The target is a redoxin domain-containing protein from Chloroflexota.

Target sequence: MFPRIEGQNLEGRLFRLPSDFEGRYNVIMIAFTEMQQYEVFTWVDFLAQLRASTPEVAVYELPTVPEYGFFQRMMLDYWMRTGIPDPHTRATTITLYTDQAAFIRTLDLPHMHTMYTLLVDRDGNVLWRAAGRFDDQKGASLTARLRELAPING

Starting minibinder sequence: MRLTKEERDEVLKDLEEFFDEAMAKNGYDEDNFDPDDFMEQFEEDLKRKDPDLFKKYPFVFFR

This is the structural model for those sequences.
């Protein structure tokens, strides 16, 4: 189950996750380090196309970092906000300041050495997962899972 | 640029000292200021007064 956790997007809006995710189904990319941002980038084109063709799907990035103090959170928040020119990307990037070890244990993730991509509903059910950078097999697998979840529409 | 754990800790310490001085100079505490206005001025002051520390700023949060 995706844990109950709060974070702000880069526009300052508070999200109480998972219930505040806006999609019926939400693809979330969890990254723990700078190197993993390059892995997240490999997903961007595929997920943009998926979101455009699938109105019930939303896509989020969740940078997941330690429970930083006040000054560190202000500096990281400001740096990320000013470094991302696209307001849609800012609105769908939610920074989580949390106990990273507890977070991955709750999600049953084996380690923090790679990014993860999860499909999560607003109740916190994890419906699909993949580890690491995008590849065509992962894309096909996610697409197939979404078709199973919404058979009435297609 | 990648920083070792020790280098990151040192840079964070120096940044925190600069941040705390800026908060105190303006009479701010955590509950009574505009974060974006403060950070804009903080970055401008940091870049002017300690450009080497300013260049290291982004690398302390992404390992």
């Amino acid at each position: 189950m995706f844990p109950r956790i709060e974070g702000q997007n880069l526009e300052g809006r508070l999200f109480r996750l998972p219930s505040d995710f806006e999609g019926r189904y939400n693809v979330i990319m969890i990254a723990f380090t700078e190197m993993q941002q390059y892995e997240v980038f490999t997903w961007v084109d595929f997920l943009a196309q998926l979101r455009a063709s699938t109105p019930e799907v939303a896509v989020y990035e969740l940078p997941t970092v330690p429970e930083y103090g006040f000054f560190q959170r202000m500096m990281l928040d400001y740096w990320m906000r000013t470094g991302i020119p696209d307001p849609h990307t800012r609105a769908t990037t939610i920074t989580l300041y949390t106990d990273q070890a507890a977070f991955i244990r709750t999600l049953d993730l084996p380690h923090m050495h790679t990014m993860y991509t999860l499909l999560v509903d607003r109740d916190g059910n994890v419906l699909w997962r993949a580890a690491g950078r995008f590849d065509d097999q992962k894309g096909a697998s996610l697409t197939a899972r979404l078709r199973e979840l919404a058979p009435i529409n297609g | 640029m990648r920083l070792t754990k020790e280098e990151r800790d040192e840079v964070l310490k120096d940044l925190e000292e600069f941040f705390d001085e800026a908060m105190a100079k303006n009479g701010y505490d955590e509950d009574n200021f505009d974060p974006d206005d403060f950070m804009e001025q903080f970055e401008e002051d940091l870049k002017r007064k300690d450009p080497d520390l300013f260049k290291k700023y982004p690398f302390v949060f992404f390992r």

All structures and binding outcomes here are computed predictions, with nothing measured.

We begin with F61H, in the binder's C-terminal loop. Taken alone, this variant is predicted to bind more tightly than the starting design. F61 lies against target Y68, Q72, M75 and L76, whereas the histidine keeps M75 and otherwise turns to W79. A smaller, more polar ring may sit more comfortably there, although neighbouring contacts rearrange too. F61H becomes the baseline, the design on which subsequent swaps are made.

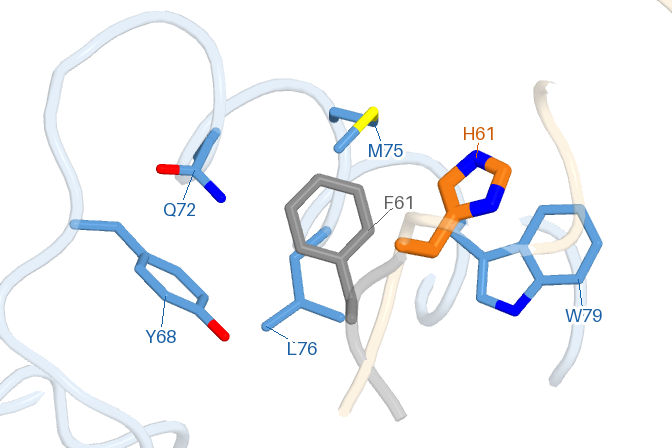
F61H with target Y68, Q72, M75, L76 and W79, showing the old side chain in gray, the new in orange and the target in blue. The close-ups each come from a single predicted structure, whose polar contacts are dashed; some don't hold up in repeat predictions, and the text doesn't count them.

If the baseline is edited by E30M/Y57F, it is predicted to bind much less strongly. Binder position 30, in a loop, still meets target F70, and position 57, in helix 3, still meets target M75. The tyrosine's hydroxyl may matter, but the swaps come together and the contacts do not explain so large a drop. Neither is kept.

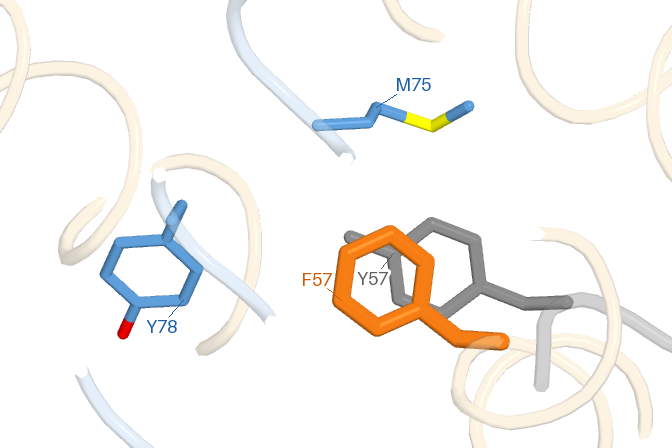
Y57F with target M75 and Y78.

Benchmarked against the baseline, the loop swap F33Q ranks about equally for predicted binding. The phenylalanine covers target F70 and M74, and the glutamine finds no lasting partner. Binder Y28 moves onto those same residues, which may make up for the missing ring. The baseline stays.

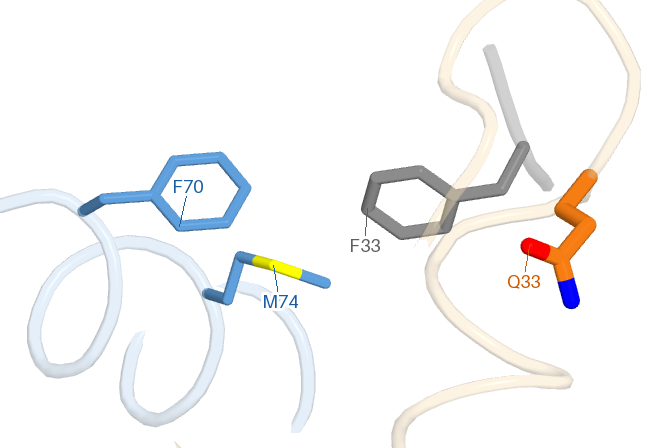
F33Q with target F70 and M74.

The next step, H61R/R63N at the binder's C-terminus, is predicted to tighten binding. R61 retains the histidine's contacts with target M75 and W79. R63 only grazes target T33 and E34, but N63 makes a backbone-to-backbone hydrogen bond with E34 and also hydrogen-bonds to target Y68. That could anchor the tail, though the credit cannot be divided between the swaps. Both go into the baseline.

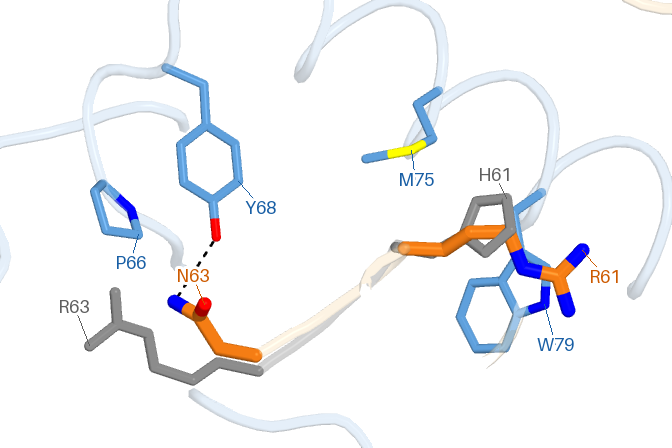
R63N and H61R with target P66, Y68, M75 and W79.

With L15M/A22L/R61K, the binder is expected to hold the target about as strongly as before. In helix 1, M15 takes over the leucine's contact with target F71, and position 22 stays clear of the target. K61 keeps target W79 but lets go of M75. The set offers no net gain and is dropped.

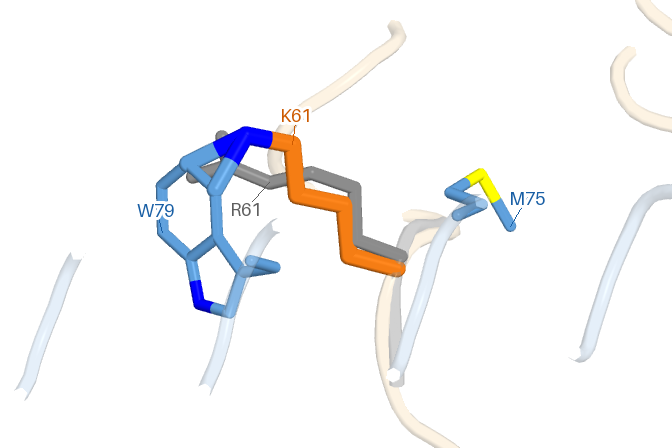
R61K with target M75 and W79.

Set against the baseline, F18L ranks about level for predicted binding. Neither side chain at this helix 1 position has a persistent target contact, so the ring seems dispensable for recognition. We keep F18.

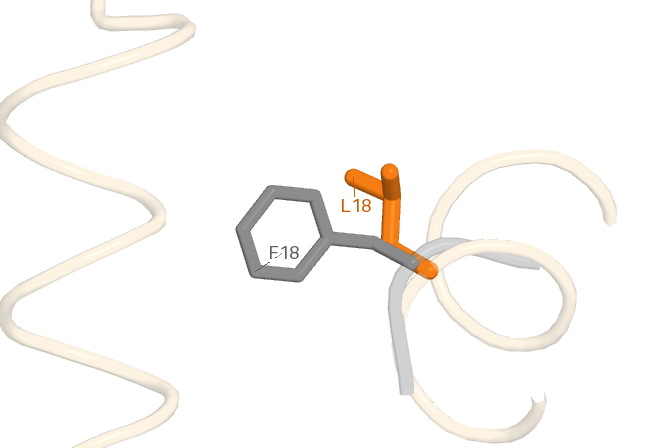
F18L, with no target residue close enough to draw.

The E40R/R61A variant is predicted to bind less tightly than the baseline. Position 40, in binder helix 2, only brushes target Y78 with either charge. A61 still reaches target W79 but loses M75, and binder D36 comes away from target Y78. Shortening residue 61 is a plausible cause, but the charge reversal could contribute. Both swaps are discarded.

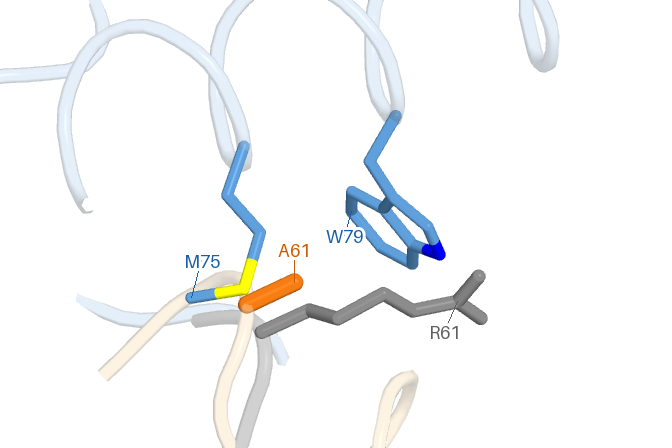
R61A with target M75 and W79.

If the binder carries D29T, it is predicted to bind just as strongly. This loop position has no stable hold on the target before or after, consistent with its charge mattering little. The baseline is unchanged.

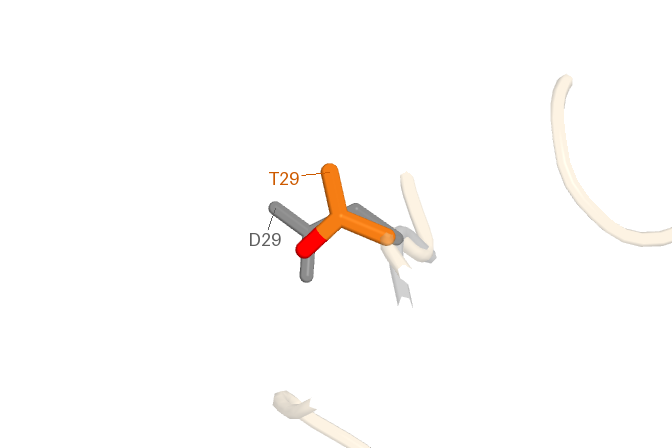
D29T, with no target residue near enough to show.

Compared with the baseline, F38M in helix 2 ranks far lower for predicted binding. F38 only skims target M74, and the methionine loses even that. Binder F19 also leaves target M74, E30 leaves target F70, and R61 leaves target M75, despite some gains elsewhere. In this sequence, the ring may help hold the surrounding side chains in place. The swap is not taken.

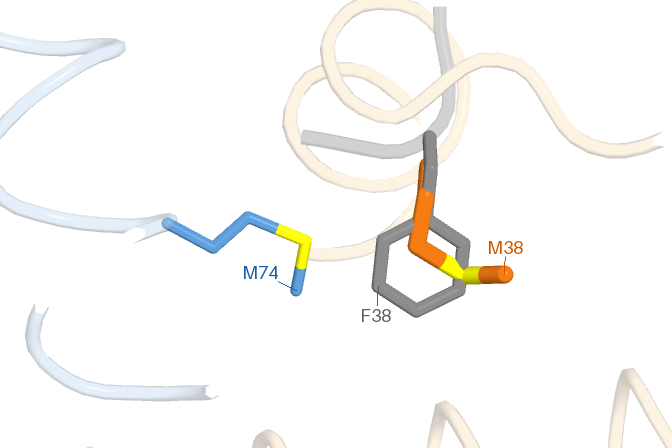
F38M with target M74.

D37K/E40R/V60L/R61K is expected to leave binding much weaker than the baseline's. In helix 2, K37 stays off the target while R40 settles onto target Y78. In the tail, L60 makes only glancing contacts, and K61 loses target M75 and scarcely reaches W79. Binder Y57 loses target M75 as well. A loosened C-terminal grip could explain the drop, as could turning two acids into bases. None is carried forward.

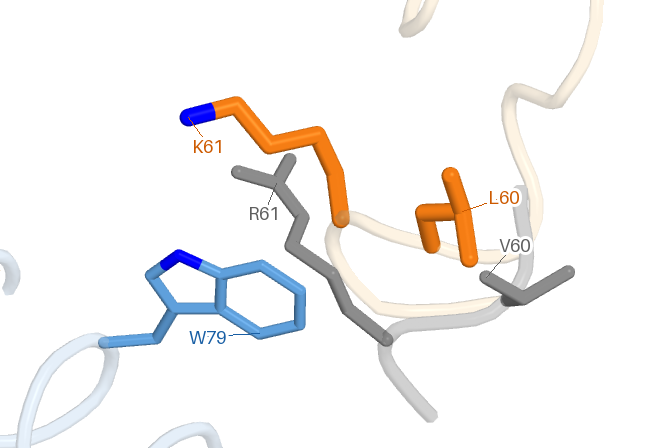
R61K and V60L with target W79, the old binder laid onto the new pose.

If the baseline takes F33V/D45E/F62D, it is expected to bind more strongly. V33 keeps only a light touch on target F70 and M74, and position 45, in helix 2, remains off the interface. F62 spreads across target T33, E34, V65, L76 and W79, whereas D62 merely grazes E34. Binder Y57 now lies against target W79 and hydrogen-bonds to it, and in the resulting design R61 forms a salt bridge with target E34. Removing the bulky F62 may let the tail reseat, though no swap is isolated. All three join the baseline.

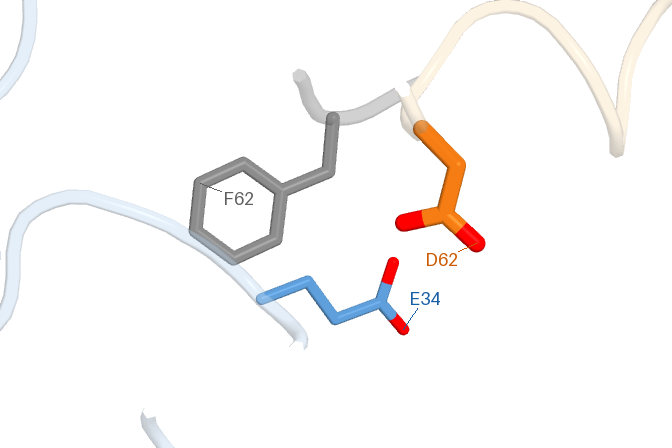
F62D with target E34, the old binder superposed on the new pose.

Benchmarked against this baseline, E40Q/F42I in helix 2 ranks far lower for predicted binding. Q40 rests more firmly on target Y78, but I42 cannot maintain the phenylalanine's contact with target F71. The binder shifts on the target, with L15 losing target F71, and F19 and M23 losing target F70. I suspect the shorter, branched isoleucine fails to support this hydrophobic cluster. The pair is set aside.

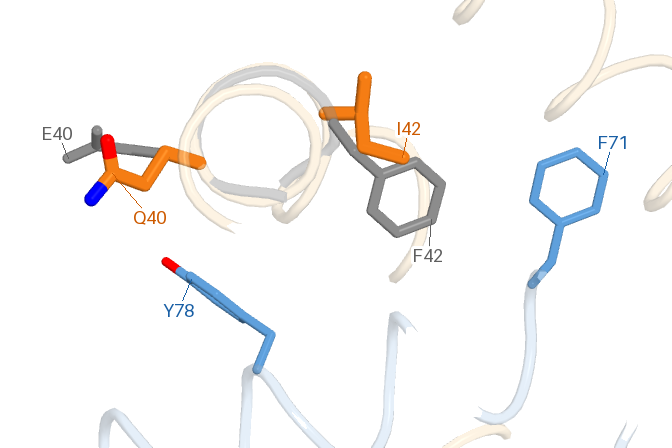
E40Q and F42I with target F71 and Y78.

The R8Y/L12Q/E16V/Y57L variant is predicted to bind far less tightly. Along helix 1, Y8 gives up the arginine's faint contacts with target Y68 and Q72, while Q12 and V16 stay on target Q72 and F71, respectively. L57 still touches target W79 but loses the hydrogen bond to it and the contact with M75. Leucine has neither ring nor hydroxyl, making it the likeliest suspect among the four. The baseline stands.

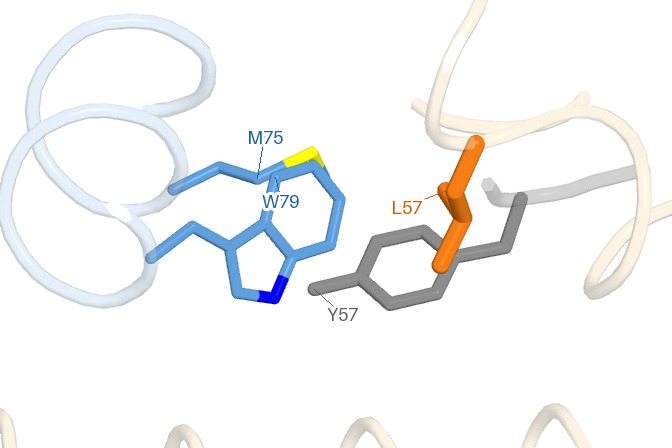
Y57L with target M75 and W79.

Edited by F38M/Q41L in helix 2, the binder is predicted to bind about as strongly as the baseline. This time M38 lies properly against target M74, as does binder P35, while position 41 stays out of contact. The earlier penalty for F38M is absent, perhaps because neighbouring residue 33 is now smaller, though Q41L and the other intervening swaps could matter. The pair is not kept.

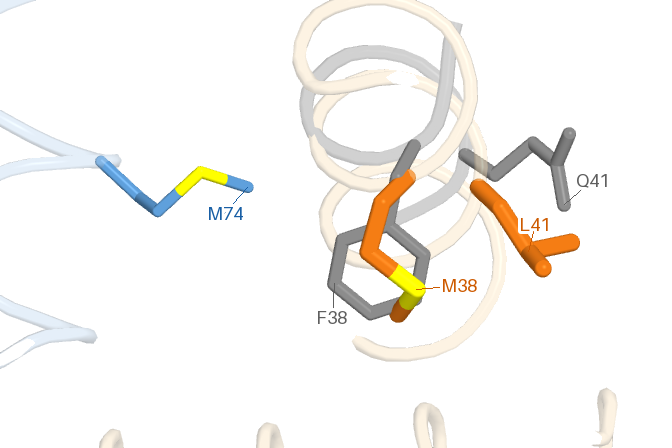
F38M and Q41L with target M74.

Against the baseline, E16R/D36S/E43K/R61V ranks lower for predicted binding. R16 stays on target F71, and K43, in helix 2, adds a hydrogen bond to target Y78. But S36 loses the salt bridge to target R81, and V61 loses the one to target E34, despite touching M75 and W79. Binder Y57 also trades its hydrogen bond from target W79 to the M75 backbone. The new contacts seem not to repay the lost charge pairs, and the set is dropped.

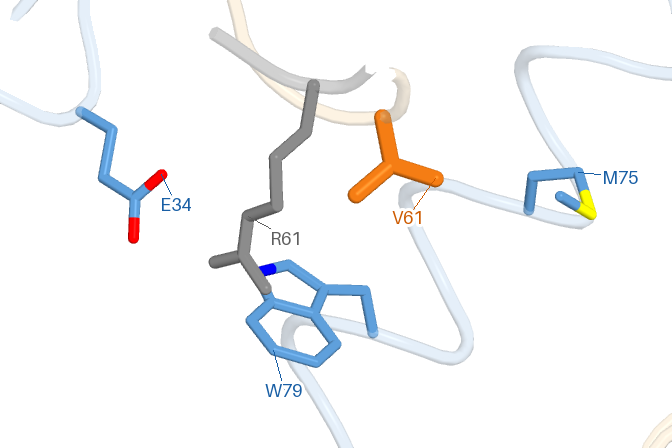
R61V with target E34, M75 and W79.

The L12I/D20N/E21Q/F38M variant is predicted to bind more tightly than the baseline. I12 keeps the leucine's place on target Q72, and N20 and Q21 remove negative charges from helix 1 without engaging the target. M38 and binder P35 again close onto target M74. Those contacts also appear with F38M/Q41L, without a gain, so the helix 1 swaps probably contribute, perhaps through fit or reduced charge. All four enter the baseline.

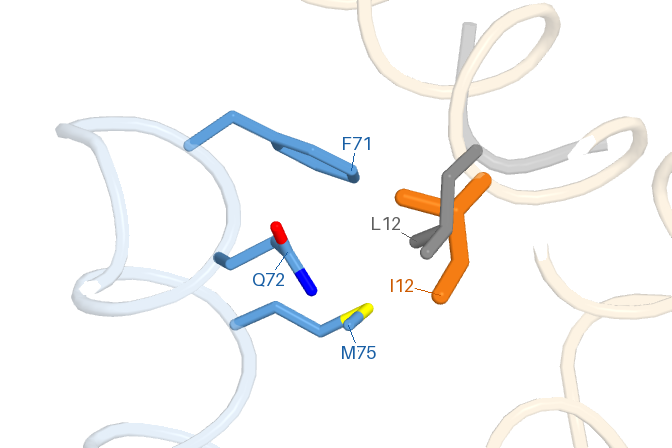
L12I with target F71, Q72 and M75.

If we apply V33A/E40V/R61G/D62P, the binder is expected to bind less strongly. A33 loses its light contact with target F70 and M74, and V40 still only skims target Y78. G61 has no side chain to bridge to target E34 and hardly reaches W79. P62 moves onto target W79, but binder V60 leaves it. The lost arginine is a reasonable, though unisolated, explanation. We keep none of these.

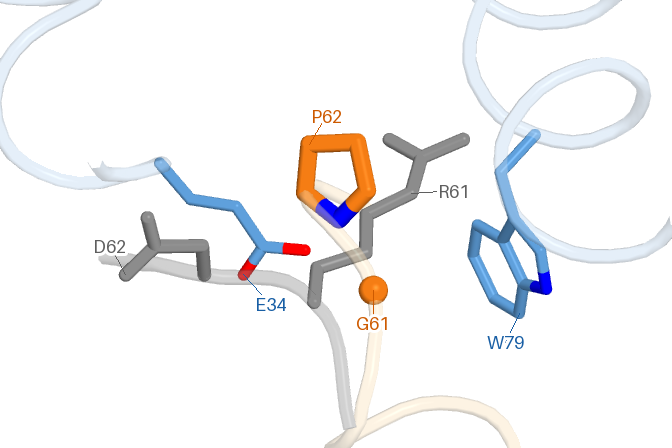
D62P and R61G with target E34 and W79, the old binder overlaid on the new pose.

Benchmarked against the baseline, D9A/Y28I ranks lower for predicted binding. Neither the helix 1 position nor the loop position has a steady partner on the target, before or after. Binder M23 leaves target F70 as M38 reaches it, so the effect may be indirect, but the contacts do not really account for it. The baseline is retained.

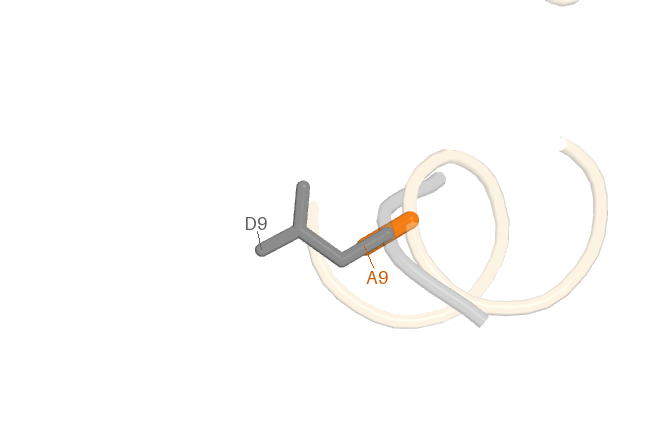
D9A, with no target residue close enough to be shown.

Taken alone, the R61K variant is expected to bind less tightly than the baseline. Lysine preserves the contacts with target E34 and W79, including the salt bridge, while binder F19 slips off target M74. Arginine's flat guanidinium may suit an acid beside a tryptophan better than lysine's amine does. Any such preference seems to depend on context, since L15M/A22L/R61K is neutral on the earlier baseline that lacks this bridge. R61 stays.

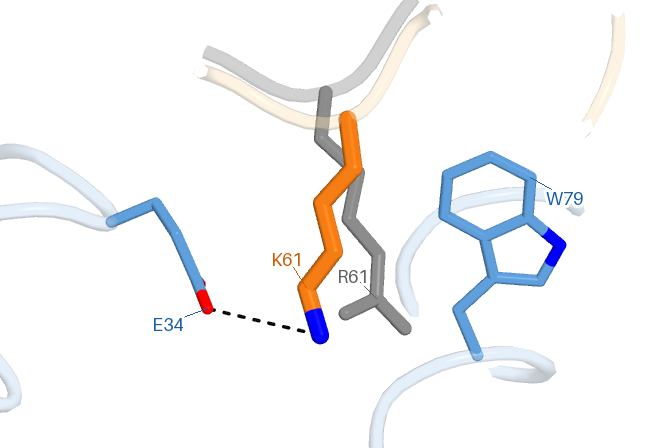
R61K with target E34 and W79.

The best design overall is therefore the baseline reached with L12I/D20N/E21Q/F38M. It differs from the start by L12I/D20N/E21Q/F33V/F38M/D45E/F61R/F62D/R63N and is predicted to bind far better, with a confidently modelled interface.

Final sequence: MRLTKEERDEVIKDLEEFFNQAMAKNGYDEDNVDPDDMMEQFEEELKRKDPDLFKKYPFVRDN

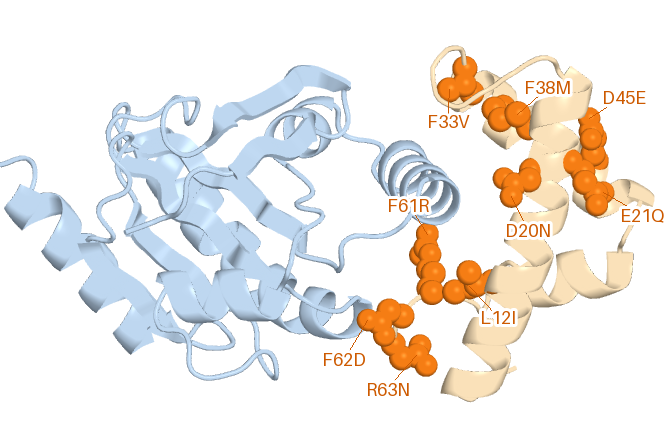
The whole final complex, with the target pale blue, the binder pale orange and the side chains that differ from the start as orange spheres.

What the predictions favor against this target is hydrophobic cover for its helical stretch from F70 to W79, with charge pairs at the edges. Binder L15, F19, M23 and F42 gather around target F70 and F71, assisted by E16 and E30, while I12 meets target Q72. Binder P35, M38 and M39 cover target M74, with M39 extending to target M75 and joining E43 on target Y78. The predictions favor an aromatic at binder position 42 and tyrosine at 57, whose ring joins V60 on target M75 and W79 and which hydrogen-bonds to W79. They also favor an acid at 36 facing target R81 and, most directly tested, arginine over lysine at 61 facing target E34 and W79.

Large aromatics appear unnecessary at binder positions 18, 33 and 62, and methionine at 38 is favored only in the right surroundings. The changes to avoid, judging mostly from combined swaps, are replacing Y57, shrinking F42, shortening R61 and giving up the salt bridges.